The target was uL29, a protein of the large ribosomal subunit, from Chloroflexota. Its binding site lay along helices, where a nonpolar patch of leucine, methionine and tyrosine was flanked by acidic residues and arginines. The binder was a nanobody, numbered sequentially along its chain.

Target sequence: MAEMDDLRGLSDPDLADELENSQRALMNLRFRSATMQLSDAHAIRKARRRIARIYTIMRERELALATQ

Starting nanobody: QVQLVESGGGLVQPGGSLRLSCAASGSTSNIVVMGWYRQAPGEQRESVASMFIIGVIKYADSVKGRFTISRDNAKNTVALQMNSLKPEDTAVYYCHALRVDGEDVDDYWGQGTQVTVSS

Predicted complex (target, then binder):
């Protein structure tokens, strides 16, 4: 079952926590790549996709508030 | 591409107050988080306050009750009201924005503004 369904079940505070966790993970992966340590392109792509999914849900919730 | 410009740093006595401001320009429509980090000499950069597009605000435990993040009158501007300042708040404060466009996820940083709390 899709990662999106799991993320959509999170409250606003929990979704913000998950974004923060994913952002930190991506920052760490990029730092390792920039310092010529082993780069994990799969992990970077996975982290980018997760952040993008979280943003999509946050944007949907933001727009729903603006139209109510 | 986002450009962040901070202002408001300075020297204050313990117990004093400062207000930092950060203006974002450029491709700002997809910013999902804006906030403040700080870095003291010899320390790692740490998150101080964050504001998410869904209205959630988060603070570091060390600043709760003393610092308030807010959005100014203009969109894409965030401010940090810092009250009851302590010497341990001395650091360079950086504005931060996370922009998401499709799978492009980018962090943007300002140049930093020095805050010094000393007698």
């Amino acid at each position: 079952m899709a990662e999106m369904d799991d993320l959509r079940g999170l409250s606003d505070p929990d979704l913000a926590d998950e974004l923060e966790n994913s952002q930190r993970a991506l920052m760490n992966l990029r730092f390792r790549s920039a310092t010529m340590q082993l780069s994990d392109a799969h992990a970077i792509r996975k982290a980018r996709r997760r952040i993008a999914r979280i943003y999509t849900i946050m944007r949907e919730r933001e727009l729903a508030l603006a139209t109510q | 591409q986002v450009q962040l410009v901070e202002s408001g740093g300075g020297l204050v006595q313990p117990g004093g107050s400062l207000r930092l401001s950060c203006a974002a320009s450029g491709s700002t429509s997809n910013i999902v988080v804006m906030g403040w980090y700080r870095q003291a000499p010899g320390e790692q950069r740490e998150s101080v306050a964050s504001m998410f597009i869904i209205g959630v605000i988060k603070y570091a435990d060390s600043v709760k009750g003393r610092f308030t993040i807010s959005r100014d009158n203009a969109k894409n501007t965030v401010a940090l009201q810092m009250n009851s300042l302590k010497p341990e708040d001395t650091a360079v404060y950086y504005c931060h924005a996370l922009r998401v466009d499709g799978e492009d996820v980018d962090d943007y940083w300002g140049q930093g503004t020095q805050v010094t709390v000393s007698s």

All structures and binding changes were computed predictions, not measurements. Each step edited the reference, meaning the best design so far, and was compared with it. Edited residues belong to the binder, and the residues they touch to the target.

## Step 1: Ile54Lys/His96Phe

Ile54 in CDR2 packed against the target's Asp12 and Met58, while His96 in CDR3 hydrogen-bonded to Gln23 and touched Met27. Carrying Ile54Lys/His96Phe, the nanobody was probably a weaker binder than the reference. Lys54 formed a salt bridge with Asp12 but left Met58, and Phe96 merely rested on Gln23. The new bridge may not have repaid these losses.

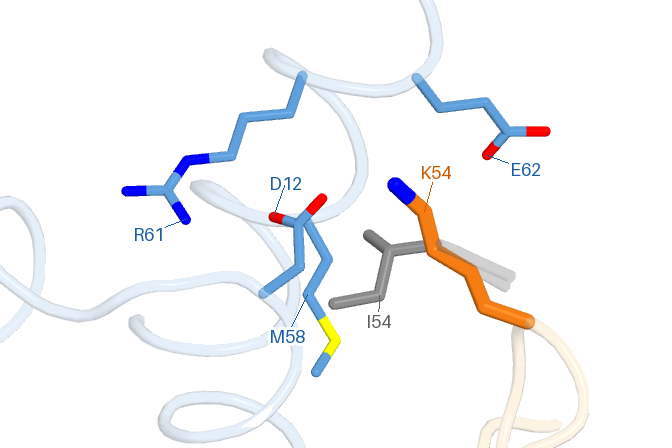
Ile54Lys near the target's Asp12 and Met58, with the old side chain gray, the new one orange and target residues blue. These views use one predicted model apiece and draw its polar contacts as dashes; the text follows the consensus of the predictions, so the two can differ.

## Step 2: Lys58Arg/Val100Leu

Lys58 in CDR2 formed salt bridges with the target's Asp17 and Glu20, and Val100 in CDR3 lay against Ala52 and Tyr55. This variant was predicted to bind far less tightly. It could not be placed reliably on the target, so contacts offered no explanation. Both edits preserved chemistry, suggesting that size or shape mattered.

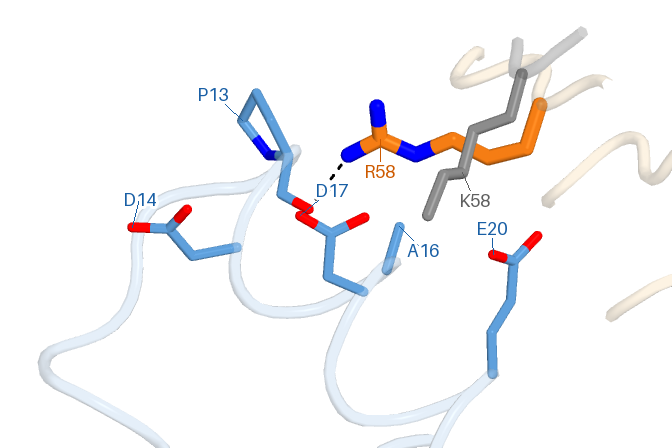
Lys58Arg near the target's Asp17 and Glu20.

## Step 3: Ile54Gly/Leu98Phe

Ile54 covered the target's Asp12 and Met58, and Leu98 in CDR3 touched Gln23. Here Ile54Gly/Leu98Phe sharply lowered predicted binding. No dependable complex emerged. Glycine may have removed useful packing, or phenylalanine may have crowded the helix.

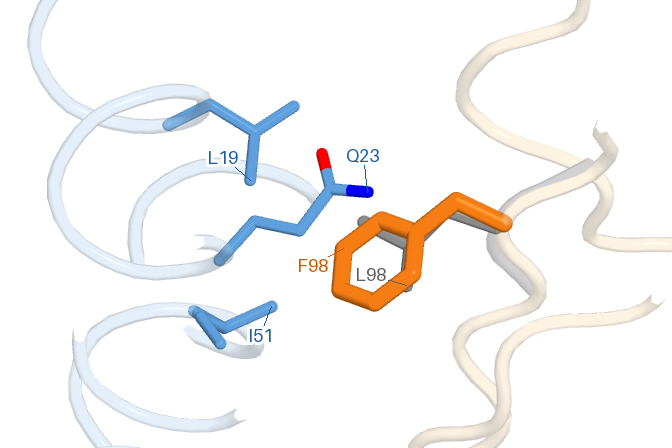
Leu98Phe near the target's Leu19, Gln23 and Ile51.

## Step 4: Asp107Tyr

Asp107 in CDR3 hydrogen-bonded to the target's Gln23 and touched Met27. The Asp107Tyr variant's predicted affinity decreased. Tyrosine bonded to the backbone of Gln23 and packed against Gln23, Leu26 and Met27. Despite that broader contact, the small, charged aspartate apparently suited this spot better.

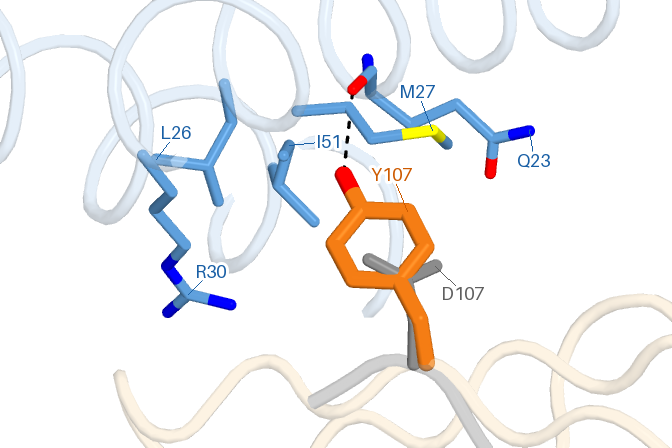
Asp107Tyr near the target's Gln23, Leu26 and Met27.

## Step 5: Asn30Gly

Asn30 in CDR1 hydrogen-bonded to the target's Tyr55. The Asn30Gly variant was predicted to bind better and became the reference. Gly30 only grazed Tyr55, but the binder's Ile53 now reached the target's Arg59. Removing the side chain may have let the loops settle more favorably.

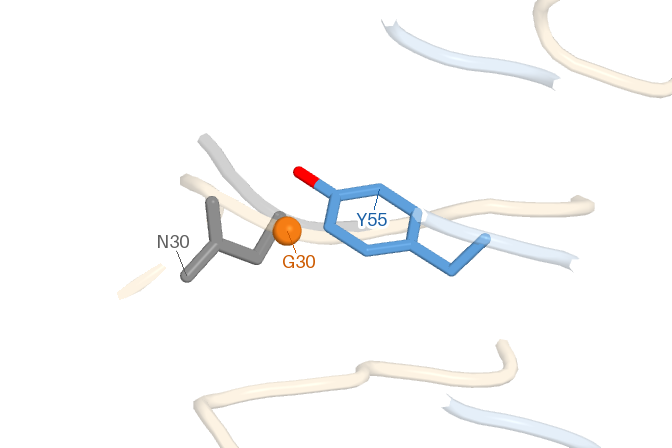
Asn30Gly beside the target's Tyr55.

## Step 6: Gly30Trp/Ile53Asn

Gly30 hardly met the target's Tyr55, whereas Ile53 in CDR2 packed against Tyr55, Met58 and Arg59. Relative to the reference, modelled binding deteriorated greatly. The binder's placement was uncertain. Tryptophan's bulk or the loss of isoleucine's nonpolar surface could each have been responsible.

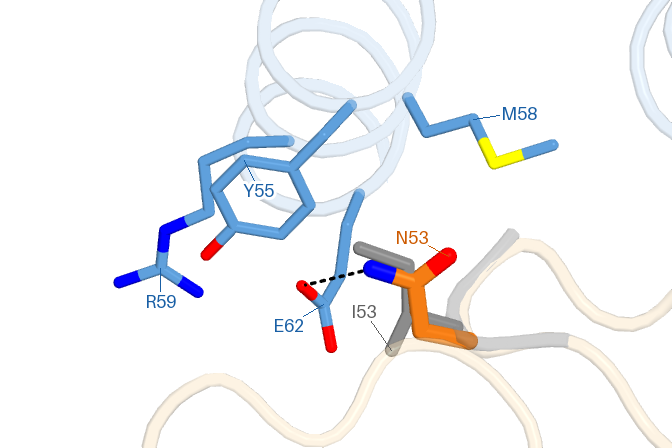
Ile53Asn near the target's Tyr55, Met58 and Arg59.

## Step 7: Val32Ala/Phe52Gly

Val32 in CDR1 touched the target's Leu19 and Tyr55, and Phe52 in CDR2 spanned Ala16, Leu19, Glu20 and Met58. Carrying Val32Ala/Phe52Gly, the nanobody probably bound about as well as the reference, which was retained. Ala32 kept Tyr55, while Gly52 made no lasting contact. The binder's Val33 now met the target's Leu19, perhaps compensating for the missing ring.

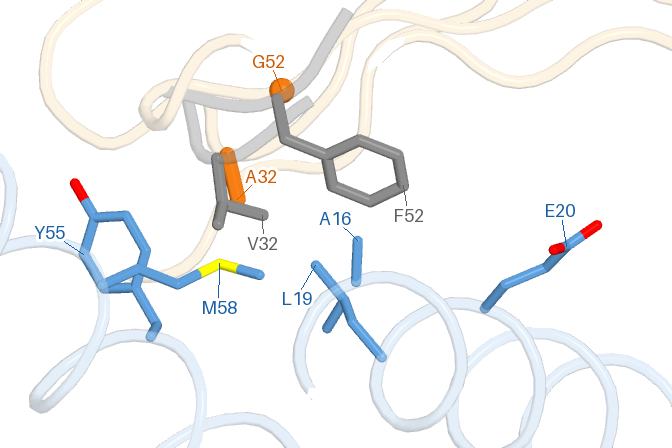
Val32Ala/Phe52Gly near the target's Ala16, Leu19, Tyr55 and Met58.

## Step 8: Ile54Tyr

Ile54 still rested on the target's Asp12 and Met58. Taken alone, Ile54Tyr was expected to bind far less tightly than the reference. Tyrosine kept both partners, added Glu62 and hydrogen-bonded to the backbone of Asp12. These contacts did not explain the drop.

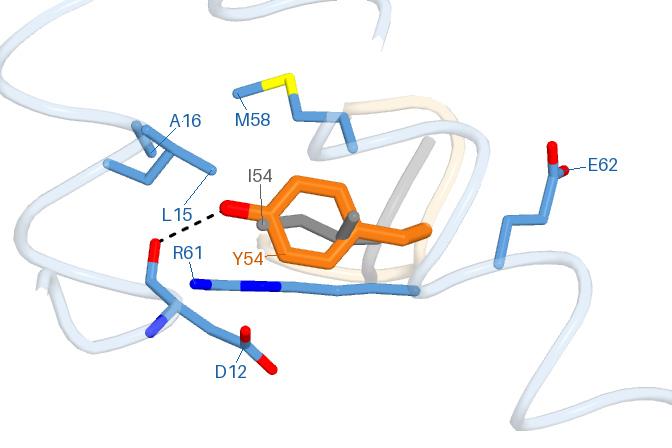
Ile54Tyr near the target's Asp12, Met58 and Glu62.

## Step 9: Ile54Asn/Leu98Ile

Ile54 contacted the target's Asp12 and Met58, and Leu98 lay against Gln23. Here Ile54Asn/Leu98Ile lowered computed binding. Asn54 bonded to the backbone of Asp12 and touched Met58, while Ile98 stayed on Gln23. However, the binder's His96 lost its hydrogen bond to Gln23, and its Glu103 lost a salt bridge to Arg49, suggesting that CDR3 had been disturbed.

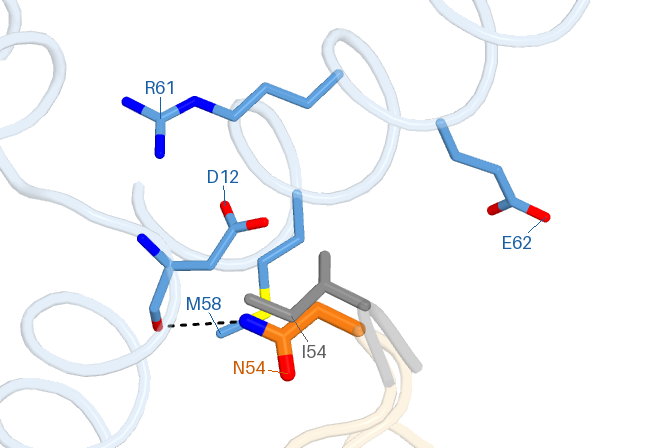
Ile54Asn near the target's Asp12 and Met58.

## Step 10: Ile53Tyr/Asp107Gln

Ile53 packed against the target's Tyr55, Met58 and Arg59, and Asp107 hydrogen-bonded to Gln23. The variant's predicted affinity decreased steeply. Gln107 still bonded to Gln23, while Tyr53 hydrogen-bonded to Arg59 and Glu62 but left Tyr55 and Met58. Giving up that nonpolar packing, or the charge at 107, may have been costly.

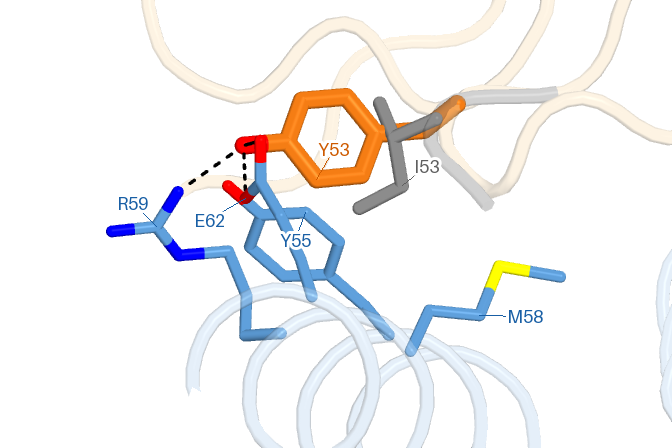
Ile53Tyr near the target's Met58, Arg59 and Glu62.

## Step 11: Val32Ala/Asp101Arg

Val32 touched the target's Leu19 and Tyr55, while Asp101 in CDR3 had no stable partner. The Val32Ala/Asp101Arg variant was predicted to bind better, and both edits were carried forward. Ala32 touched only Tyr55, Arg101 also lacked a partner, and the binder's Ile53 left Arg59. Contacts did not explain the gain, which might have reflected a roomier fit or the changed charge.

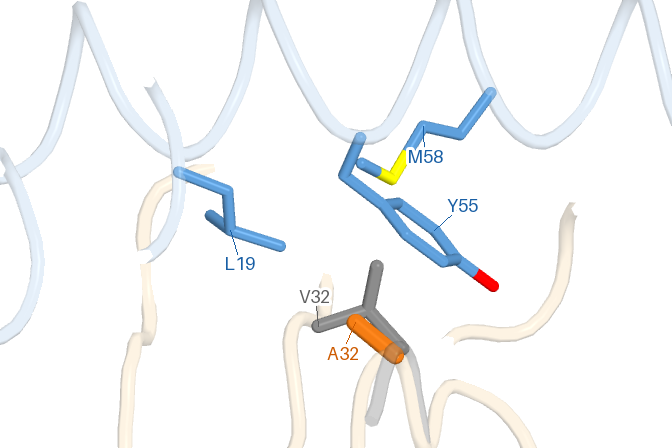
Val32Ala near the target's Leu19 and Tyr55.

## Step 12: Ile54Arg

Ile54 again sat on the target's Asp12 and Met58. Relative to the new reference, predicted binding deteriorated with Ile54Arg. Arginine kept that packing, formed a salt bridge with Asp12 and bonded to the backbone of Arg61. Holding a flexible positive side chain beside the target's own arginine may have cost more than these bonds returned.

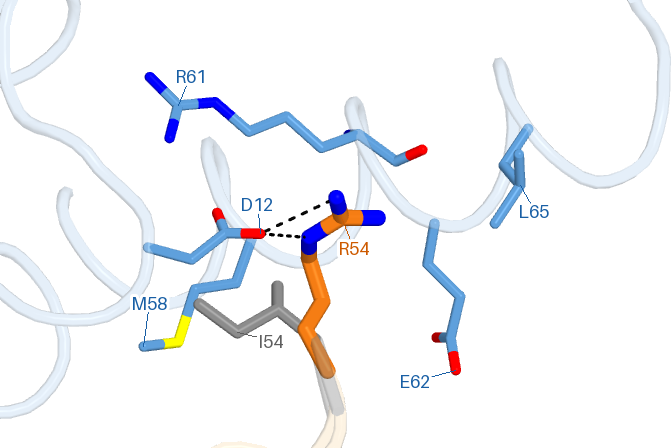
Ile54Arg near the target's Asp12, Met58 and Arg61.

## Step 13: Ala32Leu/Ile54Gly

Ala32 touched the target's Tyr55, and Ile54 covered Asp12 and Met58. Carrying Ala32Leu/Ile54Gly, the nanobody was probably a much weaker binder. Leu32 spread across Leu19, Tyr55 and Met58, but Gly54 only brushed Glu62. As in step 3, stripping position 54 was a plausible cause, though leucine's bulk could also have contributed.

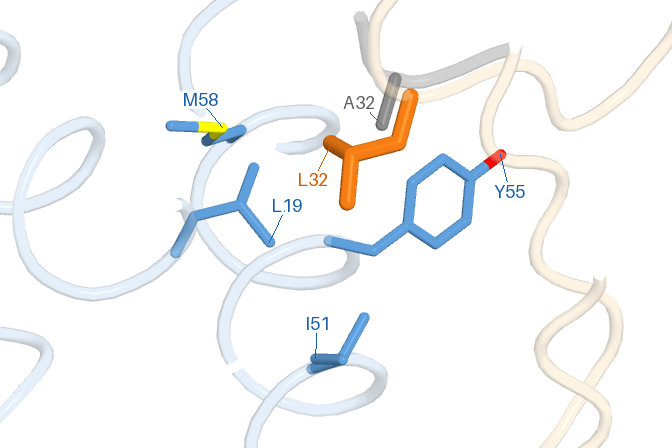
Ala32Leu near the target's Leu19, Tyr55 and Met58.

## Step 14: Val100Thr

Val100 packed against the target's Ala52 and Tyr55. Taken alone, Val100Thr was expected to bind less tightly. Threonine kept Tyr55 but lost Ala52. It resembles valine in shape, with a hydroxyl replacing a methyl, so this patch probably preferred a nonpolar partner.

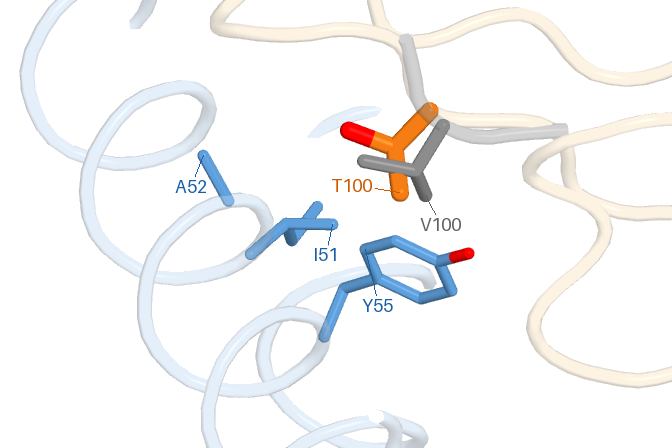
Val100Thr near the target's Ala52 and Tyr55.

## Step 15: Ile54Tyr/Ile57Thr

Ile54 lay on the target's Asp12 and Met58, while Ile57, also in CDR2, made no persistent contact. Here Ile54Tyr/Ile57Thr raised predicted binding, giving a new reference. Tyr54 hydrogen-bonded to the backbones of Asp12 and Ala16 and packed against Asp12, Leu15, Met58, Arg61 and Glu62. Thr57 stayed clear of the target. The ring seemed better seated than in step 8, perhaps helped by Thr57 or by the Ala32 and Arg101 acquired since.

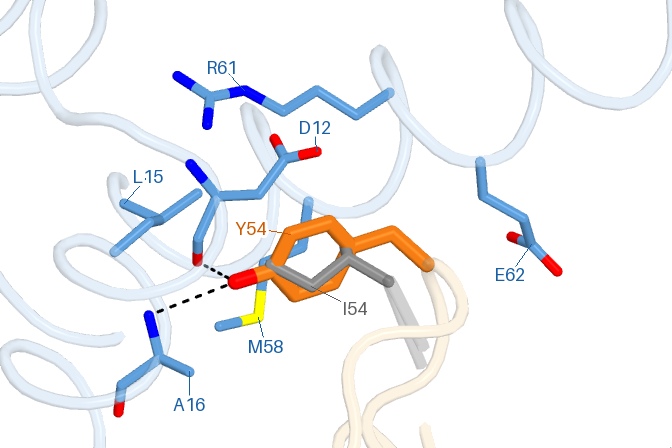
Ile54Tyr near the target's Asp12, Leu15, Ala16, Met58 and Arg61.

## Step 16: Ile53Gln

Ile53 now packed against the target's Met58 and Glu62. The Ile53Gln variant's predicted affinity decreased. Glutamine hydrogen-bonded to Tyr55 and Glu62 but left Met58, and the binder's Asp107 lost its bond to Gln23. Polar bonds again seemed a poor trade for nonpolar packing here.

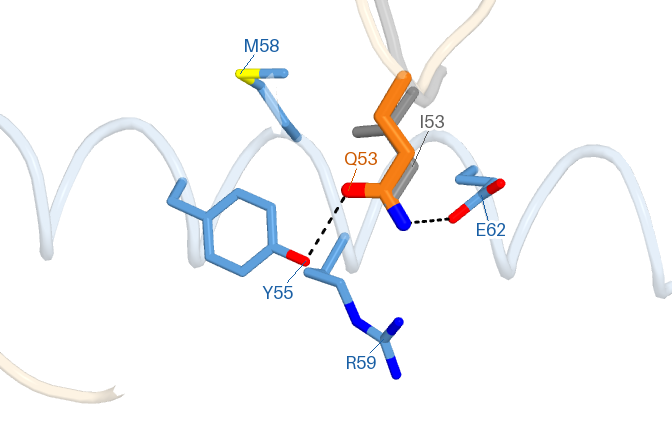
Ile53Gln near the target's Tyr55, Met58 and Glu62.

## What the predictions favored

The best design came from step 15 and carried Asn30Gly/Val32Ala/Ile54Tyr/Ile57Thr/Asp101Arg. It was predicted to bind far better than the starting nanobody, with a confidently modelled interface.

Final nanobody: QVQLVESGGGLVQPGGSLRLSCAASGSTSGIAVMGWYRQAPGEQRESVASMFIYGVTKYADSVKGRFTISRDNAKNTVALQMNSLKPEDTAVYYCHALRVRGEDVDDYWGQGTQVTVSS

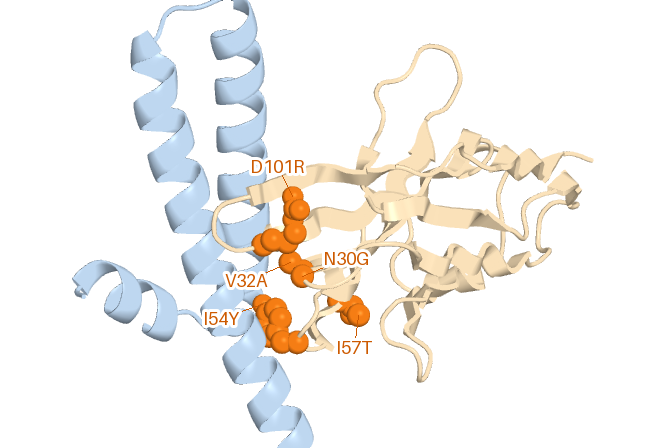
The final complex, with the target pale blue, the binder pale orange and side chains that differ from the start as orange spheres.

The predictions favored covering the target's nonpolar patch, around Leu19, Ile51, Tyr55 and Met58, with the binder's Phe52, Ile53, Leu98, Val100 and Val105, although Phe52 was dispensable alongside Val32Ala. Small residues at 30 and 32 suited the area by the target's Tyr55. Tyrosine at 54 combined packing with backbone hydrogen bonds, but was favored only in the company of Ala32, Thr57 and Arg101.

Around this core, the binder's Lys58 paired with the target's Asp17 and Glu20, its Glu103 and Asp104 with Arg49 and Arg48, and its Asp107 with Gln23. The predictions disfavored polar replacements at 53 and 100, positive charge at 54 and tyrosine at 107. Glycine at 54 and larger residues at 30, 32, 58, 98 or 100 also appeared in poor designs, though only in paired edits. Added contacts alone were an unreliable guide to predicted binding.